Design review of a minibinder against a DUF4254 domain-containing protein

The target is a DUF4254 domain-containing protein, or possibly one domain of it: MSEILVPVSFGELLDKIAILQIKSERMKDEAKLANVRNELSALEKTWMAHPAAGHDIAQLRQALKAVNERLWVIEDDIRVKEKAQAFDDGFVQLARSVYFENDERARIKKDINLALGSSYIEEKSYEDYRAPSA

The starting design is a minibinder of 68 residues: SFDLTKSFLKYANGDAKKALEALLKALGMEPKEPKVLKEVENMSDKEIEQIMRELIDKHGAHLDIHDQ

A model of the two together, with the target as the first chain:
């Protein structure tokens, strides 16, 4: 096959599938959509062939898609701000929302990895400064 | 085409230190803000911009879901 295979966690694979699903639902360019659907089909086949796909993680997958759907809208809103040159307090709040939602996305991916017993867990390289103080 | 560092610079009217301050707040790094701002007080604008790019990359705050 004309591809390179790399080991990844279950959370990483399912995150990429969720993003490709969102692209297939929201993009308009048919040439780009053909490439998206081709990649999605290949990754879904890889996932469904793995024994871990027999585990019931539907709620975690739904949460992962939902956080990626929110990120899709937030990033679109930031691009609208940039096009309008409206770099205001609203722009700063949108940027903070990207950070908050990406942190939630990382947490969901970690929960998927733990639920499925992944040999790999992708870690952040920094402390979570939004955690409640003791 | 989308560059958060340039966006924060525009927010701060080209003031690199104010742009960095706004970025630290967006990343939830308010407790570290005094130390970071002191560390960069004598740095050039280009050095501060590079620190901003490193912070964005380190904290995973890049805007890439449309591009993945």
């Amino acid at each position: 096959m004309s591809e390179i295979l790399v080991p990844v966690s279950f959370g990483e694979l399912l995150d990429k599938i969720a993003i490709l699903q969102i692209k297939s639902e929201r993009m308009k360019d048919e040439a780009k959509l053909a490439n998206v659907r081709n990649e999605l089909s290949a990754l879904e086949k890889t996932w469904m062939a793995h024994p871990a796909a027999g585990h019931d993680i539907a709620q975690l997958r739904q949460a992962l898609k939902a956080v990626n759907e929110r990120l899709w809208v937030i990033e679109d809103d930031i691009r609208v701000k940039e096009k309008a040159q409206a770099f205001d307090d609203g722009f700063v709040q949108l940027a903070r929302s990207v950070y908050f939602e990406n942190d939630e996305r990382a947490r969901i991916k970690k929960d998927i990895n733990l639920a499925l017993g992944s040999s790999y867990i992708e870690e952040k390289s920094y402390e979570d400064y939004r955690a409640p103080s003791a | 085409s989308f560059d958060l560092t340039k966006s924060f610079l525009k927010y701060a009217n080209g003031d690199a230190k104010k742009a960095l301050e706004a970025l630290l707040k967006a990343l939830g790094m308010e407790p570290k803000e005094p130390k970071v701002l002191k560390e960069v007080e004598n740095m050039s604008d280009k050095e501060i911009e590079q620190i901003m790019r490193e912070l964005i990359d380190k904290h995973g705050a890049h805007l890439d879901i449309h591009d993945q």

The site is largely helical. The binder's first helix lies against target F87, F91, V92 and A95, its second meets R96 and Y99, and its fourth reaches the loop carrying Y126 and Y129. The binder's tail runs past target I78, E75 and W72 toward I19. All structures and binding effects here, however plausible, are computed predictions and have not been measured.

The first variant changes the binder from H to V at position 59, in the fourth helix, where histidine rests against target Y99, Y126 and Y129. It underperforms the starting design in silico. Valine keeps Y99 and Y126 but loses Y129, and binder Q68 drops its hydrogen bond to target R105. A short, branched side chain probably spans these tyrosines less well than a ring.

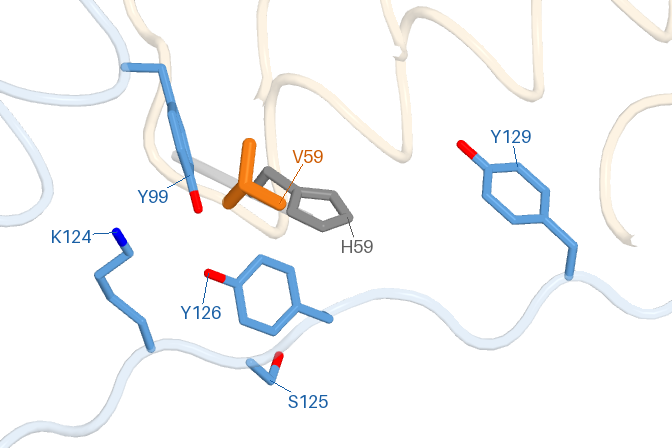
H to V at position 59, with the old side chain in gray, the new in orange, and target residues including Y99, Y126 and Y129 in blue. The close-ups each come from a single predicted structure, whose polar contacts are dashed; a bond that most other predictions lack is treated as absent in the text.

The next variant combines A to I at position 26, in the second helix against target R96, with L to F at position 63, in the tail against target E75, I78 and V98. Predicted affinity falls. The complex cannot be modelled reliably, so contacts offer no explanation, and neither mutation can be singled out.

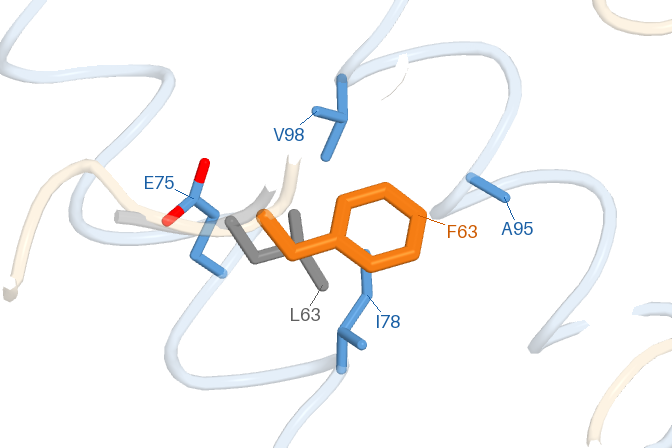
L to F at position 63, with target E75, I78, A95 and V98.

A to L at position 26, made alone, replaces the same alanine beside target R96. This variant is expected to be a much weaker binder than the start. No dependable placement emerges, but a reasonable inference is that the helix sits too close to the target here to take a larger side chain comfortably.

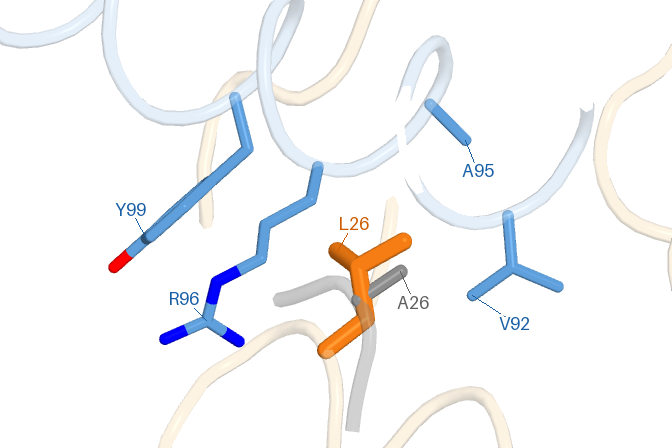
A to L at position 26, with target V92, A95, R96 and Y99.

K to Y at position 25 alters the neighboring residue, whose only contact is a backbone hydrogen bond to target R96. Predicted affinity rises sharply, and this becomes the running best. Tyrosine keeps that bond, lies against target V92, Q93 and R96, and hydrogen bonds to Q93. The binder also shifts, bringing its H62 onto target Y99 and N102 while giving up some first-helix packing. The gain likely comes from a rigid ring covering surface that the flexible lysine leaves unused.

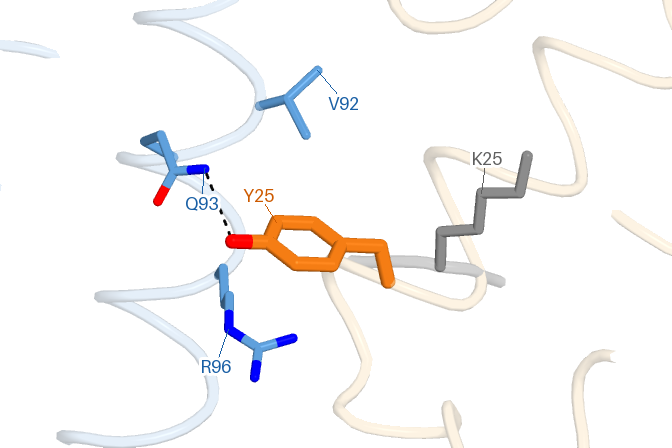
K to Y at position 25, with target V92, Q93 and R96.

On that background, A to K at position 22 is paired with Y to I at position 25. The alanine only grazes target V92, while the tyrosine covers V92, Q93 and R96. The calculation strongly disfavors the pair. The binder shifts, lysine remains marginal, and isoleucine retains just the backbone bond to R96. Loss of the ring's contacts is the likeliest cause, though the mutations are not separated.

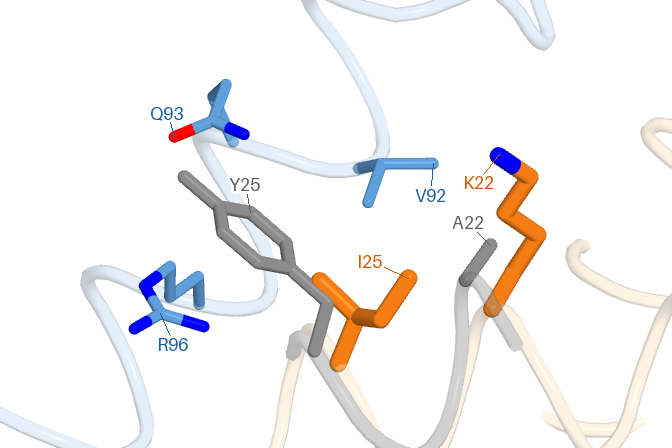
Y to I at position 25 and A to K at position 22, with target V92, Q93 and R96.

Y to Q at position 25 replaces the same tyrosine, together with P to V at position 31, a third-helix residue with no lasting target contact. The variant underperforms the running best in silico by a wide margin. Valine stays disengaged, glutamine holds only the backbone bond to target R96, and the binder shifts. Hydrogen-bonding capacity alone seems not to replace the ring, although removing the proline may also matter.

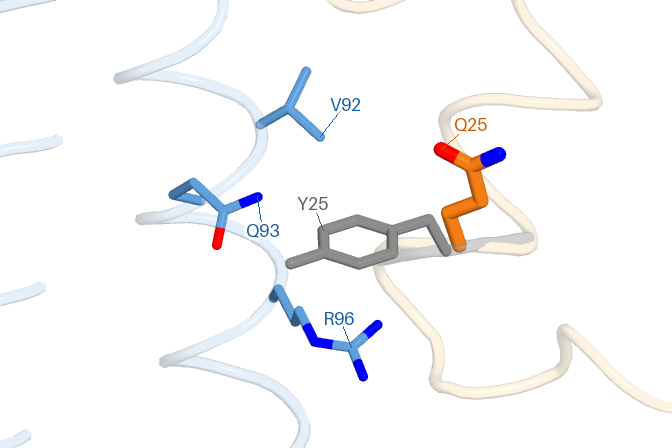
Y to Q at position 25, with target V92, Q93 and R96.

Another variant joins A to I at position 26 with H to R at position 59. The alanine now touches target A95 and R96, and the histidine Y99, Y126 and Y129. Predicted affinity falls steeply. Isoleucine adds target V92, but arginine keeps only Y129, and binder H62 loses contacts with target Y99, N102 and D103. Crowding at position 26, poorer packing among the tyrosines, or both could be responsible.

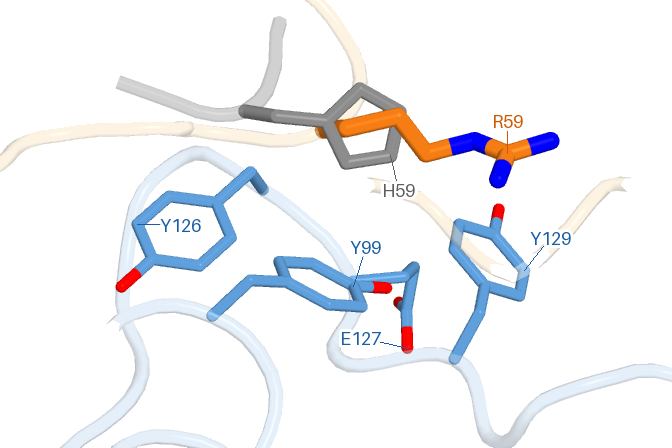
H to R at position 59, with target Y99, Y126, E127 and Y129.

L to K at position 4 puts a charge in the first helix, where leucine only brushes target F91. Predicted affinity is essentially unchanged, and the mutation is not kept. Lysine finds no stable partner, and as the binder shifts, its D64 gains a salt bridge to target R79 while its H62 loses hydrogen bonds. The leucine apparently contributes little in this arrangement.

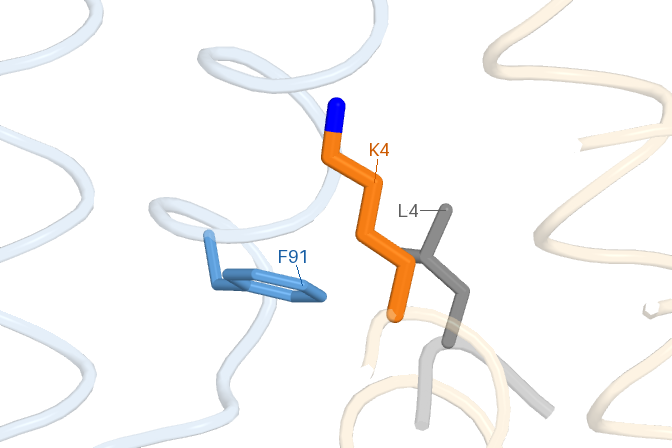
L to K at position 4, with target F91.

S to A at position 7 comes with A to L at position 61. The serine lies against target F87 and F91, and the alanine, in the loop after the fourth helix, touches target K124. The pair outperforms the running best in silico, and both mutations are carried forward. Binder A7 keeps the serine's partners, while L61 settles on target V98 and Y99. The binder shifts, restoring first-helix packing on target F91 and A95 at the expense of its own H62 contacts. Both mutations put more hydrophobic side chains against nonpolar surface, so either may supply the gain.

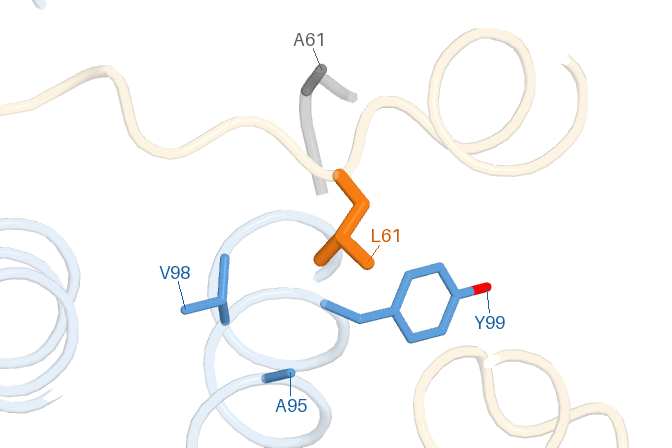
A to L at position 61, with the old binder laid onto the new pose beside target A95, V98 and Y99.

L to F at position 63 is now made alone, replacing a leucine that contacts target E75, I78 and V98 and has a backbone hydrogen bond to R79. The calculation shows no real preference, so leucine stays. The ring keeps the packing and reaches target A95, but the backbone bond disappears, binder F8 loses A95, and binder D64 loses its salt bridge to target R105. The gains and losses appear to cancel.

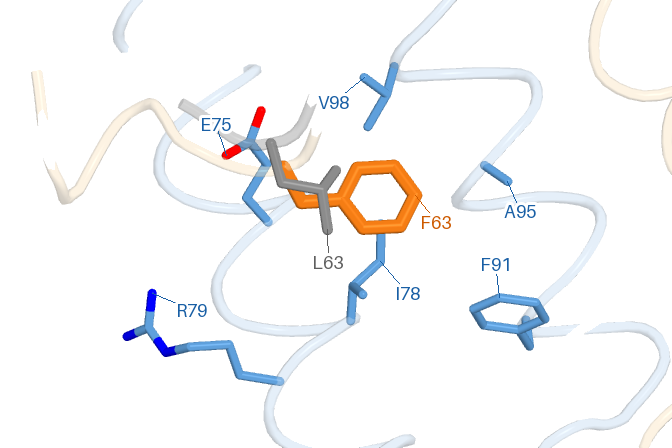
L to F at position 63, with target residues including E75, I78, A95 and V98.

F to Y at position 2 is combined with A to W at position 26. The phenylalanine, in the binder's opening loop, sits among target I78, E82, F87 and F91, and the alanine against A95 and R96. A far weaker binder is expected, and no trustworthy model of the complex results. Tryptophan plausibly overfills position 26, in line with the other enlargements there, but the added hydroxyl at position 2 may share the blame.

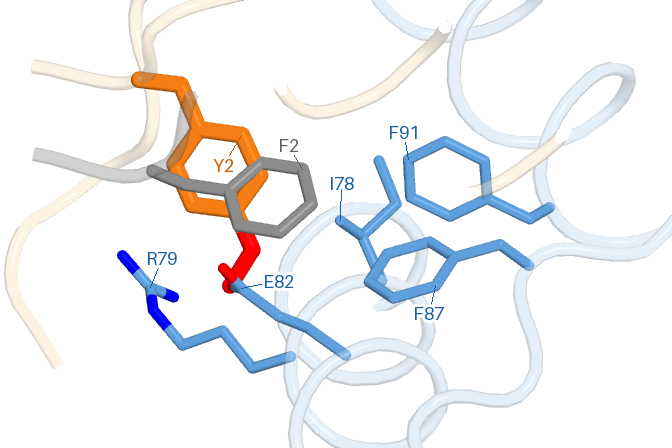
F to Y at position 2, with target residues including I78, E82, F87 and F91.

L to W at position 4 replaces a leucine that by now rests on target F91. The calculation favors it, making it the running best. Tryptophan covers both F91 and A95, and binder H62 regains a backbone hydrogen bond to target N102, though a few contacts lapse elsewhere. The broad indole probably fills hydrophobic space beyond leucine's reach, which would explain how leucine can be dispensable at a position that still rewards a larger group.

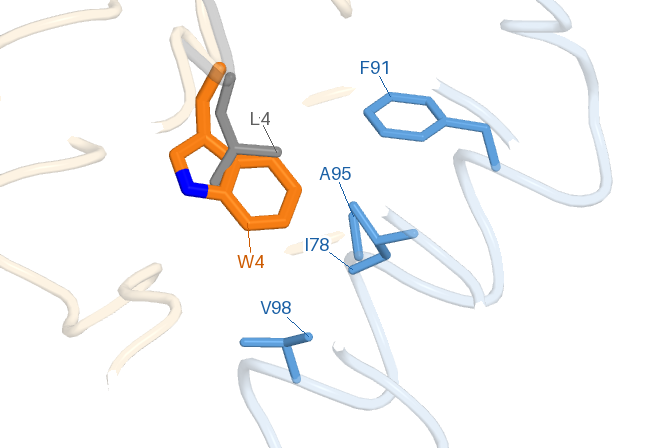
L to W at position 4, with target I78, F91, A95 and V98.

The following variant has K to Y at position 10 and H to I at position 66. The first-helix lysine hydrogen bonds to target Q85 and leans on F87, while the tail histidine lies against target W72 and hydrogen bonds to its backbone. Predicted affinity drops greatly. The binder's placement is too uncertain to show why. Each mutation replaces a hydrogen-bonding residue, so either could be costly.

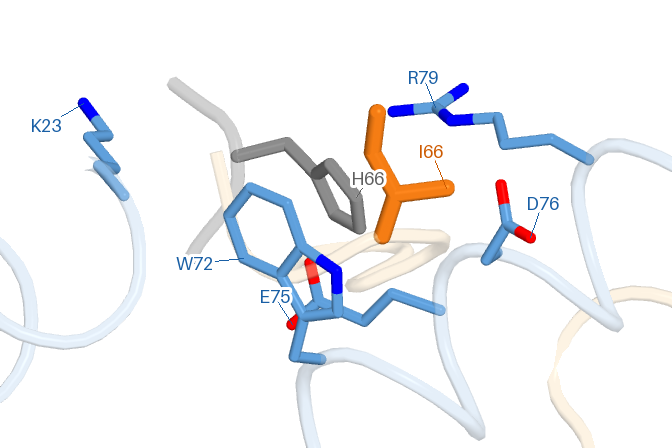
H to I at position 66, with the variant laid onto the earlier design's pose near target W72, E75, D76 and R79.

H to K at position 66 changes only that histidine beside target W72. The variant performs about as well as the running best in silico and is set aside. Lysine still touches W72, forms a salt bridge with target D76, and makes a backbone hydrogen bond to E75. Pairing with this acidic patch may compensate for the lost bond to the W72 backbone.

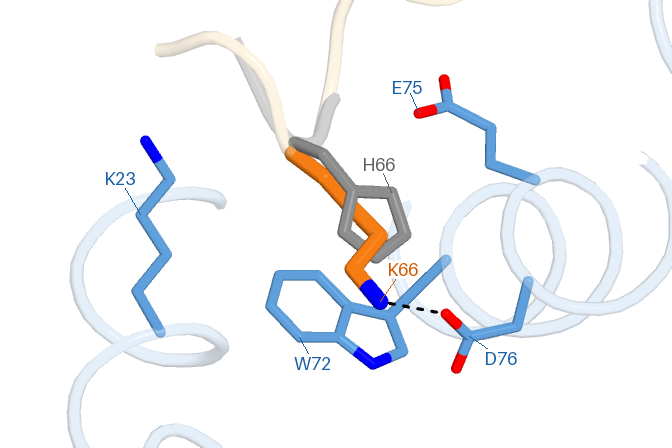
H to K at position 66, with target K23, W72, E75 and D76.

I to L at position 65 alters a tail residue nestled among target I19, L71, W72 and E75, with a backbone hydrogen bond to E75. Predicted affinity holds level, and isoleucine is retained. Leucine preserves all these contacts and adds target N68, suggesting that the pocket accepts either branching pattern in a hydrophobic side chain of this size.

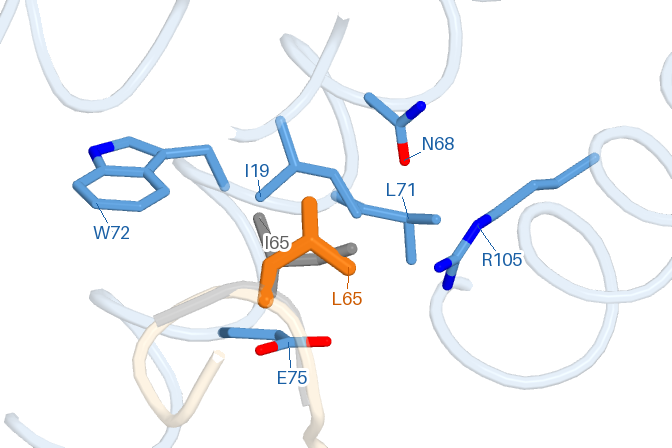
I to L at position 65, with target residues including I19, N68, L71 and W72.

D to V at position 64 removes a tail charge that pairs with target R105 but also sits near the like-charged E75. The variant is expected to bind about equally well and is not adopted. Valine keeps only the existing backbone hydrogen bond to E75. Losing an attraction and a repulsion together may leave little net effect.

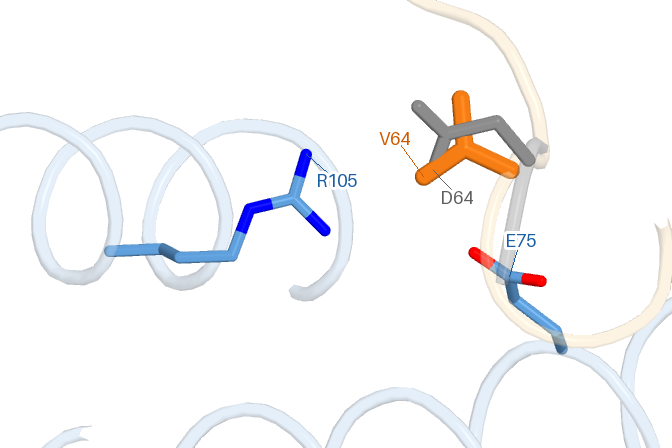
D to V at position 64, with target E75 and R105.

K to W at position 58 is paired with H to L at position 66. The fourth-helix lysine touches target Y126 and E127, and the histidine engages W72. The calculation is indifferent, leaving the running best in place. Tryptophan lies along target S125, Y126 and Y129 and hydrogen bonds to the S125 backbone, while leucine meets W72, E75 and D76. These additions may merely offset the loss of the histidine's hydrogen bond and of the contact between binder Q68 and target I19.

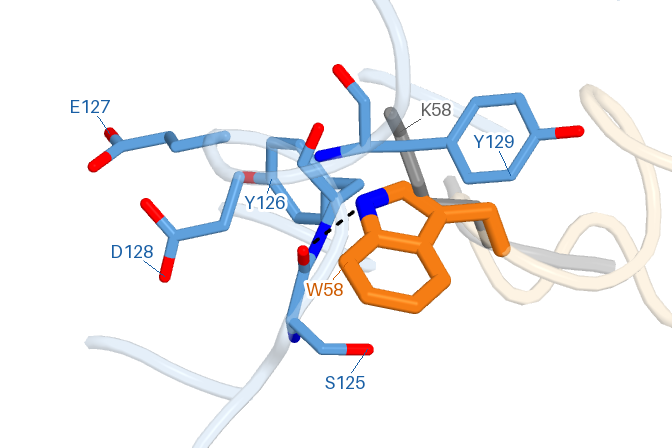
K to W at position 58, with the target loop from S125 to Y129.

L to Y at position 63 replaces the leucine lying against target E75, I78 and V98. Predicted affinity scarcely moves, and leucine is kept. Tyrosine turns to target N102 and R105 instead, while binder D64 trades its salt bridge with R105 for one with target R79. The tail seems adaptable enough to find a different arrangement of similar worth.

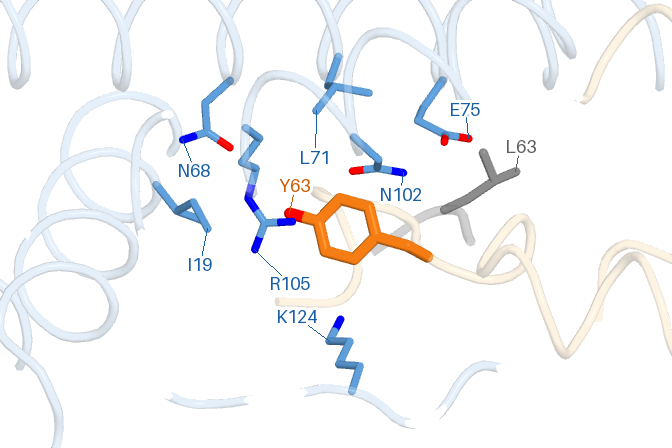
L to Y at position 63, with target residues including E75, N102 and R105.

The best design overall carries L to W at position 4, S to A at position 7, K to Y at position 25 and A to L at position 61. Its interface is modelled with confidence, and it is expected to be a much stronger binder than the start.

Its sequence is: SFDWTKAFLKYANGDAKKALEALLYALGMEPKEPKVLKEVENMSDKEIEQIMRELIDKHGLHLDIHDQ

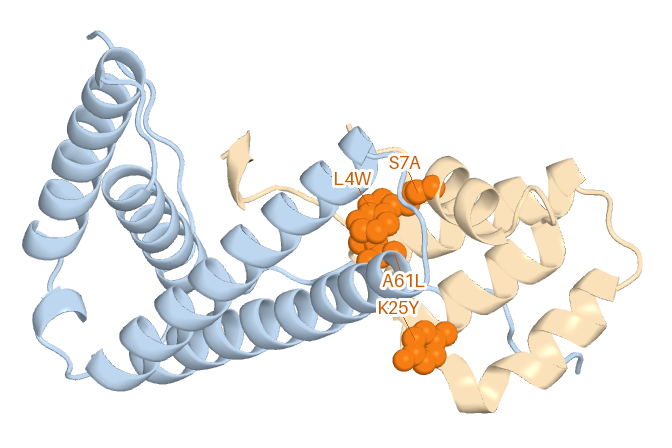
The final complex, with the target in pale blue, the binder in pale orange, and side chains that differ from the start as orange spheres.

Against this target, the predictions favor aromatic and hydrophobic coverage of the stretch from F87 to Y99. The clearest preference is for tyrosine at binder position 25, where it covers target V92, Q93 and R96 and adds a hydrogen bond. Tryptophan at position 4 is favored over target F91 and A95. Alanine at position 7, on target F87 and F91, and leucine at position 61, on V98 and Y99, are favored as a pair.

The predictions also favor keeping position 26 small and leaving histidine at position 59, beside target Y99. Every variant that enlarges the former or replaces the latter is disfavored, as are both that remove the tyrosine at position 25. Binder F2 and K10 are prudent to retain, although the evidence for each comes only from paired mutations.

The tail is more permissive in the calculations. It accepts leucine or an aromatic ring at position 63, aspartate or valine at 64, isoleucine or leucine at 65, and histidine or lysine at 66. None of these exchanges raises predicted affinity, so an extra modelled contact there is not in itself a reason to prefer a design.